The target, a Pseudomonadota protein with a serine aminopeptidase S33 domain: MAERRKFTIPGPAGALEGVVHLPEGEPRAIAVVAHPLPIDGGTMDNKVVTTLTNTFVDLGCAAFRFNFRGVGGSAGEFTGGDGELDDLIAVAHFAYDQFGDLPLILSGFSFGGNVAARAAQSLKPRHLVLVGPAVHRFAAPMTELSSDMPHVAQETLLIHGEKDEIVSLADVLVWAAPQQFPVVVVPDTGHFFHKRLPLLASLVRRHFEGVAL

The starting binder, a nanobody numbered sequentially along its chain: QVQLQQSGGGLVQAGGSLRLSCAASGRTSSIAVMGWFRQAPGKEREFVGGIAWGSRYTTYADSVRGRFTISRDDAKATVYLQMNSLKPEDTAVYYCATNDDGALIELPRFYDIWGQGTQVTVSS

The two are predicted to dock like this:
């Protein structure tokens, strides 16, 4: 039975709030999950974010979800990615302070996937788990992201809905092709994984079966 | 379950103002976004603007930016659409809507719960 603990830490733009989900016994790894676009209503309580977080705690991770600057109880204002990158890095450092030098999983949905991929450049996680990641800086709705999503060096699980109307599957495939890793495409599925959240959890869980985190 | 009850609207001369209300009832704590849409006769439903609860942001379609303002009253679980400098082109049935995805999307098909609609008629 997973325990949940609220936290508030000093972030780069002031307070950052979040929730850590604790597994039974000693955590095997740390997972940090980034939420979708704040100006479109994204928060740490987004259903994809909570599905990922719950899946990581079931895998034995101390799993963190948090609100980017300007969301909920987190201070500051939306920056389009640069500040949110700094926020994610701050949460990851806090996680290391709490649990020590454990393997790190970074994860994100949509905008949060873009930020997670950027954070991987410096945090160098063992694994990266991306769901419908925003690969271009001009993702809808009329929001300018501060950076295109960079290529990643990490073992990456990327899951995308076939009928995603927010982030084009074609754009994700173009982004993934030079890196020669697969994209897991879920048929008949939109950006938010309506009626597919159990399948999403299953795909993530199966990816890590027998894997030393 | 969430229900949305709209009020306001009516007939106004060009250049005038109206305020529309969208009152939520039921499990209002589950509402993360509220979108406003409009449908003119013979046209498809189009996005007007919206508000994100948790992130404190509003957004507007270009056609209404600077003239329309969205606000909320948390105590009453009510969202308002203040429409100023109204034009005959603003004549439409206006709808408020929300979804379980917690995402403010400019496409009507992403919204599960709709208000009943309010007619706004702007005469020249």
């Amino acid at each position: 039975m997973a325990e949940r603990r609220k936290f508030t830490i000093p972030g780069p733009a002031g307070a950052l709030e979040g929730v850590v989900h604790l597994p039974e016994g000693e955590p095997r790894a740390i997972a940090v999950v980034a939420h979708p676009l704040p100006i479109d209503g994204g928060t740490m309580d987004n259903k994809v974010v909570t599905t990922l977080t719950n899946t990581f705690v079931d895998l034995g991770c101390a799993a963190f979800r948090f609100n980017f600057r300007g969301v909920g109880g987190s201070a500051g204002e939306f920056t389009g990615g640069d500040g949110e990158l700094d926020d994610l890095i701050a949460v990851a450092h806090f996680a290391y302070d709490q649990f020590g030098d454990l393997p790190l999983i970074l994860s994100g949905f949509s905008f949060g996937g873009n930020v997670a991929a950027r954070a991987a450049q410096s945090l160098k996680p063992r694994h990266l788990v991306l769901v419908g990641p925003a690969v271009h800086r001009f993702a809808a709705p009329m929001t300018e992201l501060s950076s295109d999503m960079p290529h990643v060096a990490q073992e990456t699980l990327l899951i995308h809905g076939e009928k995603d109307e927010i982030v084009s599957l074609a754009d994700v495939l173009v982004w993934a092709a030079p890196q020669q890793f697969p994209v897991v495409v879920v048929p008949d599925t939109g950006h938010f994984f309506h009626k597919r959240l159990p399948l999403l959890a299953s795909l993530v869980r199966r990816h890590f079966e027998g894997v030393a985190l | 379950q969430v229900q949305l009850q709209q009020s306001g609207g009516g007939l106004v001369q060009a250049g005038g103002s109206l305020r529309l209300s969208c009152a939520a009832s039921g499990r209002t704590s589950s509402i993360a976004v509220m979108g406003w849409f409009r449908q003119a006769p013979g046209k498809e439903r189009e996005f007007v603007g919206g508000i994100a609860w948790g992130s404190r942001y509003t957004t507007y379609a270009d056609s209404v930016r600077g003239r329309f303002t969205i606000s909320r009253d948390d105590a009453k679980a009510t969202v308002y659409l203040q429409m100023n400098s109204l034009k005959p082109e603003d004549t439409a049935v206006y709808y408020c809507a929300t979804n379980d995805d917690g995402a403010l999307i400019e496409l009507p098909r992403f919204y599960d719960i709709w208000g009943q609609g309010t007619q706004v008629t702007v005469s020249s």

The target site combines helical residues (Pro38, Ile39, Asp40, Lys47) with loops carrying Gly41 to Thr43, Asn46, Gly70 to Gly72, Glu165, Ile166, Phe192 and His194. The binder's CDR2 starts near Pro38 and Gly72, while its CDR3 spans Asp40, Glu165, Ile166 and Phe192. All structures and binding effects here are computed, not measured, and may be mistaken.

Grafting glycine in place of Leu104 onto the starting binder's CDR3 improves its predicted grip. The leucine's packing against target Asp40 goes, but a backbone hydrogen bond to that residue remains. Binder Ala103 and Ile105 now also bond to Asp40 through their backbones, and Ala52 meets target Ile39, although Arg56 and Tyr57 give up some contacts. Glycine's flexibility may let the loop settle around Asp40. This becomes the running best.

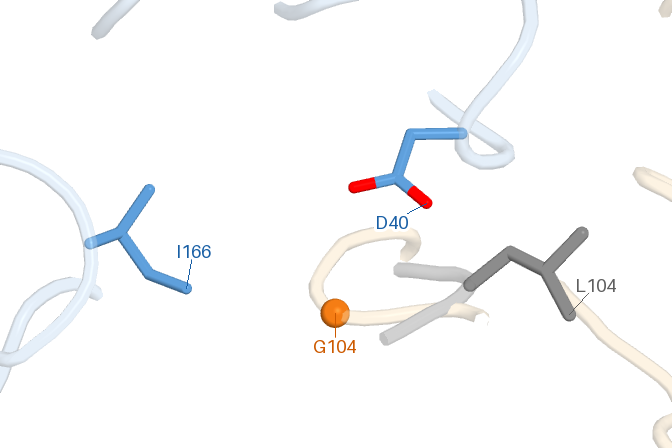
Glycine in place of Leu104 near target Asp40 and Ile166, with the old binder overlaid on the new pose, the old side chain gray, the new residue orange and target residues blue. Dashes in these pictures mark polar contacts in a single prediction; the text counts only contacts that most of the models share.

Consider alanine in place of Gly54 in CDR2, which tends to improve predicted binding. The backbone hydrogen bond to target Gly72 persists, and binder Arg109 loses some packing against target Glu165. These contacts don't explain the gain, though alanine might stiffen the loop. The replacement carries forward.

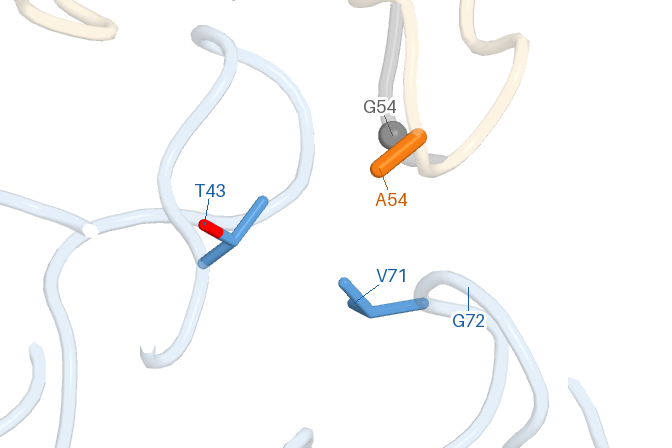
Alanine in place of Gly54, near target Thr43, Val71 and Gly72.

With threonine in place of each of Ala32, Asp100 and Ile105, plus methionine in place of Ala54, the binder is expected to bind far less avidly. Thr32 in CDR1 leans on target Gly41, and Met54 reaches target Thr43. However, Asp100's salt bridge to target Lys47 disappears, as do the backbone bonds from binder positions 104 and 105 to Asp40. The polar losses plausibly outweigh the added packing, but no single replacement can be blamed.

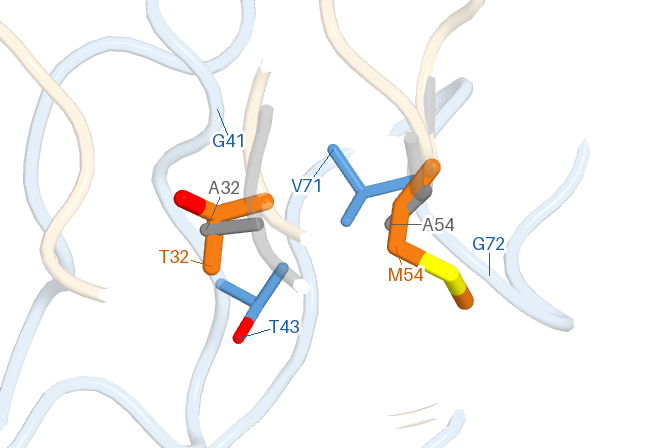
Methionine in place of Ala54 and threonine in place of Ala32, near target Gly41, Thr43, Val71 and Gly72.

The variant with arginine in place of Tyr57 in CDR2 loses much of its predicted affinity. Both side chains rest against target Ile39, but binder Ile105 loses its backbone bond to Asp40. A flexible, charged side chain is probably a poorer partner for isoleucine than an aromatic ring.

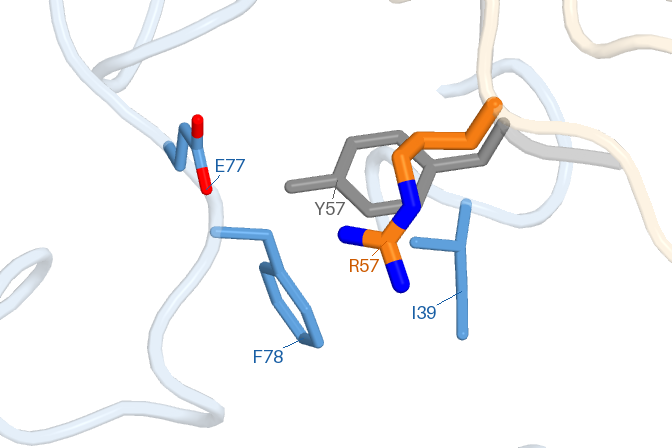
Arginine in place of Tyr57, near target Ile39, Glu77 and Phe78.

For tyrosine in place of Asp101, leucine in place of Gly104, threonine in place of Ile105 and arginine in place of Leu107, the computed call is improved binding. Tyr101 keeps the backbone bond to target Asn46 and the packing against Phe192 and His194, while giving up aspartate's hydrogen bond to His194. The restored Leu104 both bonds to and lies against target Asp40. Thr105 lets go of Asp40, and Arg107 only grazes target Glu165 and Ile166. A ring beside two target rings is chemically attractive, but the credit belongs to the set, which becomes the running best.

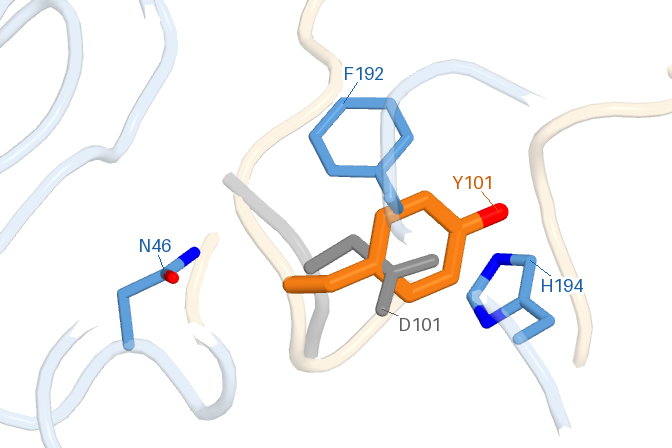
Tyrosine in place of Asp101, near target Asn46, Phe192 and His194.

With alanine in place of Tyr101, the target is predicted to be engaged less well than by the running best. The backbone bond to target Asn46 and the contact with Phe192 survive, but a methyl group no longer reaches His194. This suggests that the tyrosine side chain contributes in its own right.

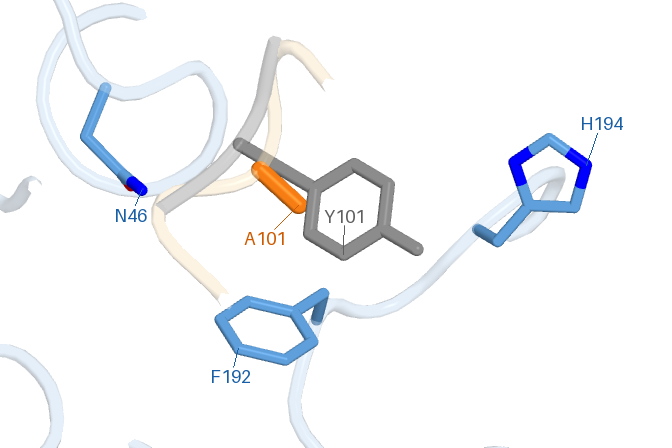
Alanine in place of Tyr101, near target Asn46, Phe192 and His194.

Grafting tyrosine in place of Leu104 onto the running best greatly loosens its modelled grip. The residue trades its backbone bond and packing with target Asp40 for contact with Ile166, and binder Phe110 comes away from target Phe192. Glycine and leucine both preserve the Asp40 bond, so the bulky ring may be shifting the loop.

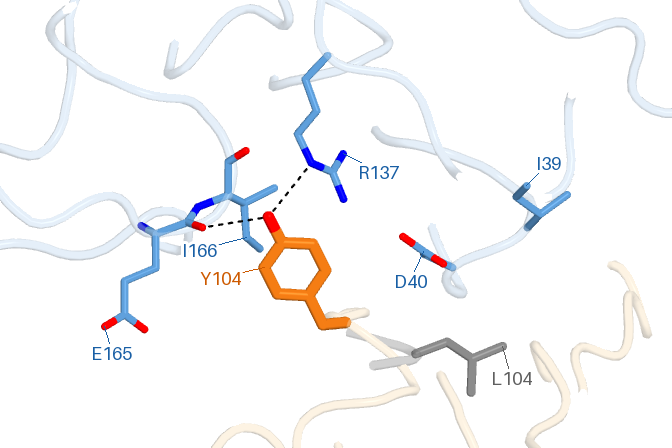
Tyrosine in place of Leu104, near target Ile39, Asp40, Arg137, Glu165 and Ile166.

Consider arginine in place of Ser55 in CDR2, which sharply worsens predicted binding. Serine hydrogen bonds to the backbone of target Pro38, whereas the variant cannot be placed reliably on the target. A long side chain may not fit where a short hydroxyl does, though there are no trustworthy new contacts to confirm this.

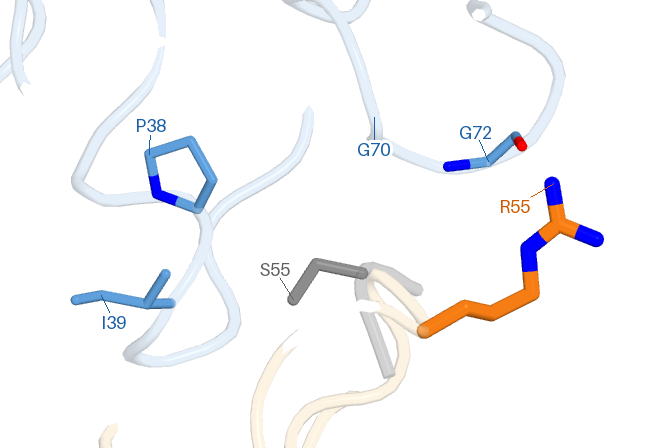
Arginine in place of Ser55, overlaid on the earlier pose near target Pro38, Ile39, Gly70 and Gly72.

With isoleucine in place of Tyr101, the binder may well bind less avidly, according to the prediction. Like alanine, isoleucine holds on to target Asn46 and Phe192 but misses His194. Hydrophobicity alone apparently cannot substitute for tyrosine's reach and flat shape.

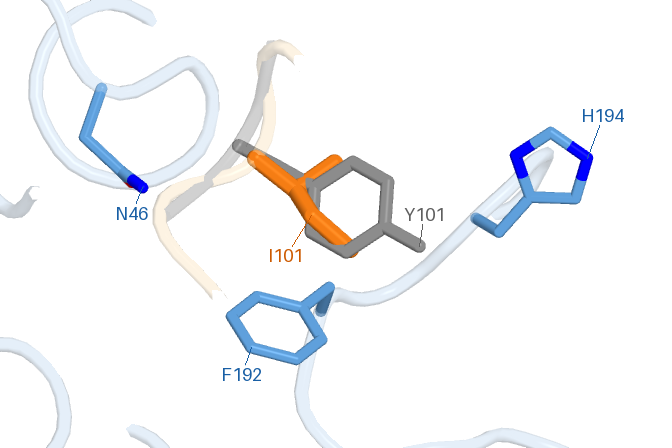
Isoleucine in place of Tyr101, near target Asn46, Phe192 and His194.

The candidate with histidine in place of Val33, proline in place of both Ala54 and Phe110, and tyrosine in place of Gly102 suffers a large drop in predicted affinity. No dependable binding arrangement emerges. In the running best, Val33 and Gly102 skim target Asp40 and Gly41, Ala54 bonds to Gly72, and Phe110 covers Ile166 and Phe192. Larger residues could crowd the surface, and proline restricts the backbone and removes its amide hydrogen, but these effects cannot be separated.

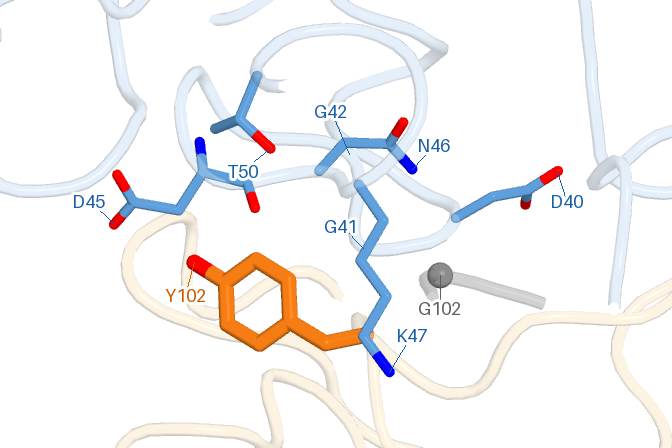
Tyrosine in place of Gly102, overlaid on the earlier pose near target Asp40, Gly41, Gly42, Asn46 and Lys47.

For aspartate in place of Ala52 in CDR2, the computed verdict is much weaker binding. Alanine nestles against target Ile39, while the variant finds no convincing position on the target. A carboxylate beside that hydrophobic residue, and near the acidic Asp40, is likely to be costly.

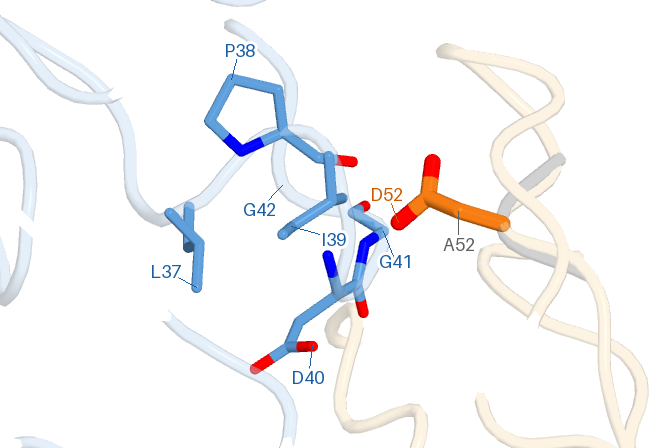
Aspartate in place of Ala52, overlaid on the earlier pose near target Leu37 through Gly42.

With serine in place of Tyr57, modelled engagement of the target is worse than with the running best. Serine still touches target Ile39, but binder Ala103 loses its backbone bond to Asp40. As with arginine, removing the ring coincides with a lost CDR3 bond, so tyrosine may help seat both loops.

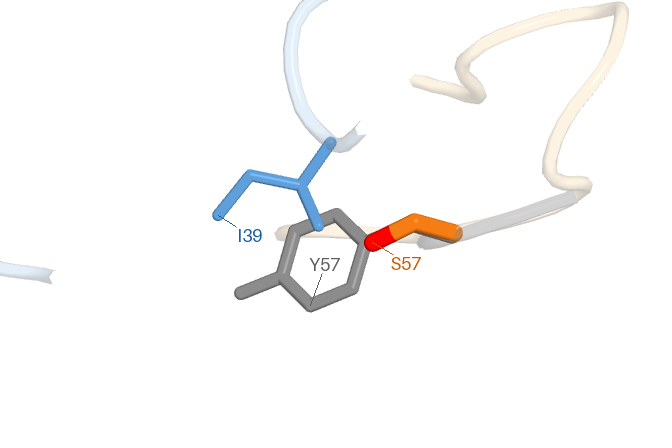
Serine in place of Tyr57, beside target Ile39.

Grafting asparagine in place of Tyr101 onto the running best loosens its predicted hold. Target Asn46 and Phe192 remain in contact, and His194 again drops out. Small, branched and polar substitutes all behave this way, which points to the value of a ring spanning Phe192 and His194.

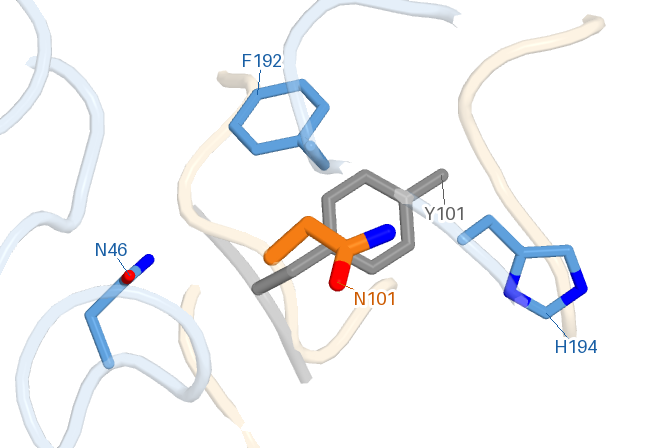
Asparagine in place of Tyr101, near target Asn46, Phe192 and His194.

Consider leucine in place of Phe110 in CDR3, which is predicted to worsen binding greatly. Phenylalanine lies across target Ile166 and Phe192, whereas leucine merely brushes Glu165. Binder Arg107 moves against Glu165, but Ala103 loses its bond to Asp40. This hydrophobic patch seems to need the broader aromatic surface.

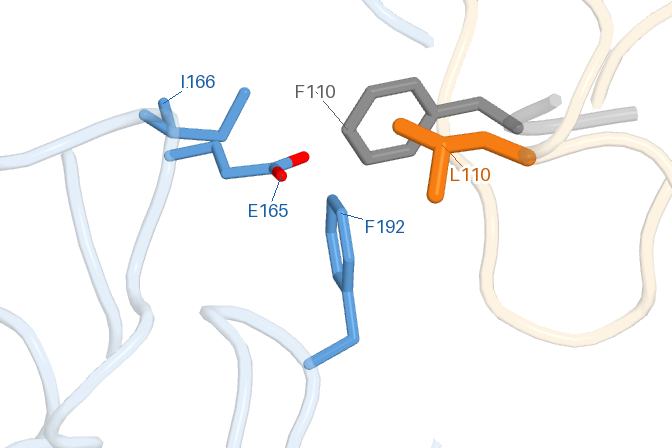
Leucine in place of Phe110, near target Glu165, Ile166 and Phe192.

With glutamate in place of Tyr101, aspartate in place of Glu106, leucine in place of Arg107 and serine in place of Arg109, the binder is expected to bind less avidly. Glu101 keeps target Asn46 and Phe192 but exchanges packing against His194 for a hydrogen bond. Arg109's salt bridge to target Glu165 is lost, and the new residues at 106, 107 and 109 make no lasting contact. Either the missing ring or the missing charge pair could be responsible.

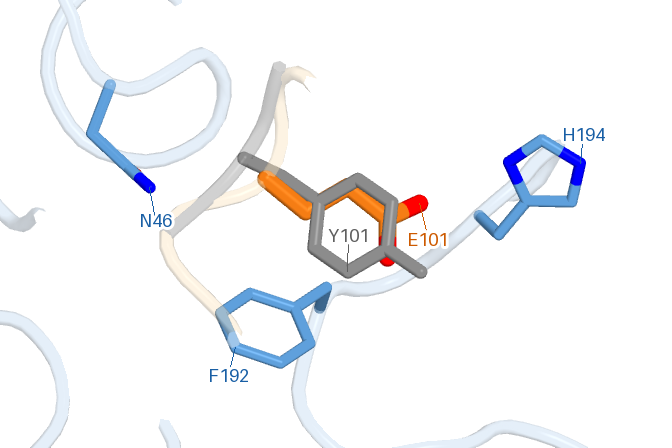
Glutamate in place of Tyr101, near target Asn46, Phe192 and His194.

The variant with leucine in place of Ala54, glutamate in place of Asp100, methionine in place of Ala103 and tyrosine in place of Leu104 loses a great deal of predicted affinity. Leu54 meets target Thr43 but forfeits the Gly72 bond, and Glu100 keeps only a faint contact with Lys47 instead of a salt bridge. Met103 and Tyr104 sit against target Phe192 and Asp40 respectively, yet neither keeps its backbone bond to Asp40. The added bulk may disturb this close fit, and Tyr104 already fares badly alone.

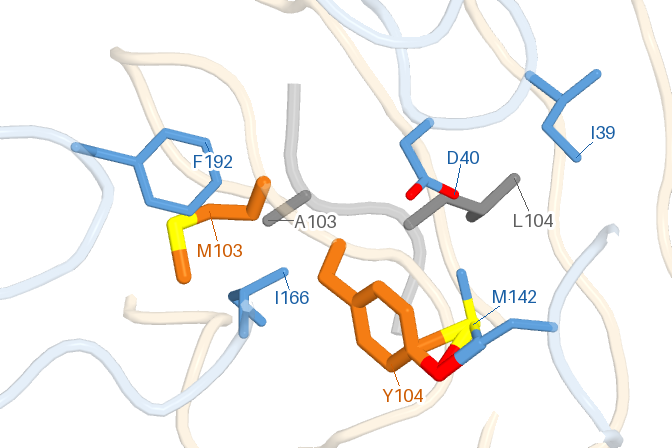
Methionine in place of Ala103 and tyrosine in place of Leu104, near target Ile39, Asp40, Met142, Ile166 and Phe192.

The overall best comes from the fifth candidate and differs from the start by Ala54, Tyr101, Thr105 and Arg107, with leucine back at 104. Its interface is modelled with confidence, and it is predicted to bind far better than the starting nanobody.

Its sequence: QVQLQQSGGGLVQAGGSLRLSCAASGRTSSIAVMGWFRQAPGKEREFVGGIAWASRYTTYADSVRGRFTISRDDAKATVYLQMNSLKPEDTAVYYCATNDYGALTERPRFYDIWGQGTQVTVSS

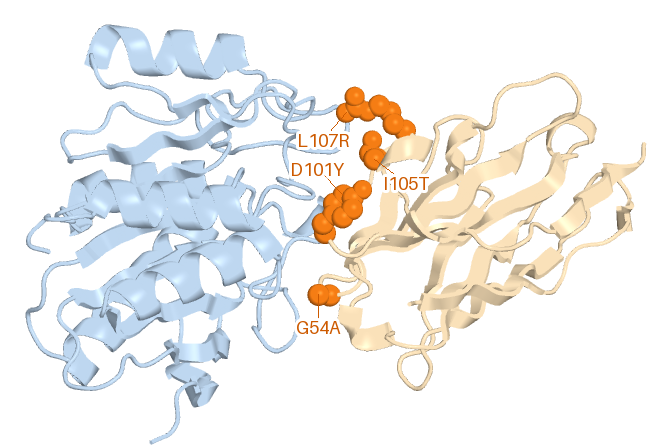
The whole final complex, with the target pale blue, the binder pale orange and side chains that differ from the start as orange spheres.

For this target, the predictions favor aromatic residues at three binder positions: Tyr57 against target Ile39, Tyr101 across Phe192 and His194, and Phe110 over Ile166 and Phe192. They also favor compact CDR2 residues, with Ala52 beside target Ile39, Ser55 bonding to Pro38 and Ala54 bonding to Gly72. In CDR3, keep the backbone bonds from binder Ala103 and Leu104 to target Asp40, and from position 101 to Asn46. The salt bridges from binder Asp100 to target Lys47 and from binder Arg109 to target Glu165 look worth preserving, though neither is tested alone. The predictions argue against aspartate at 52, arginine at 55, tyrosine at 104, and replacing any of the three rings with a nonaromatic side chain.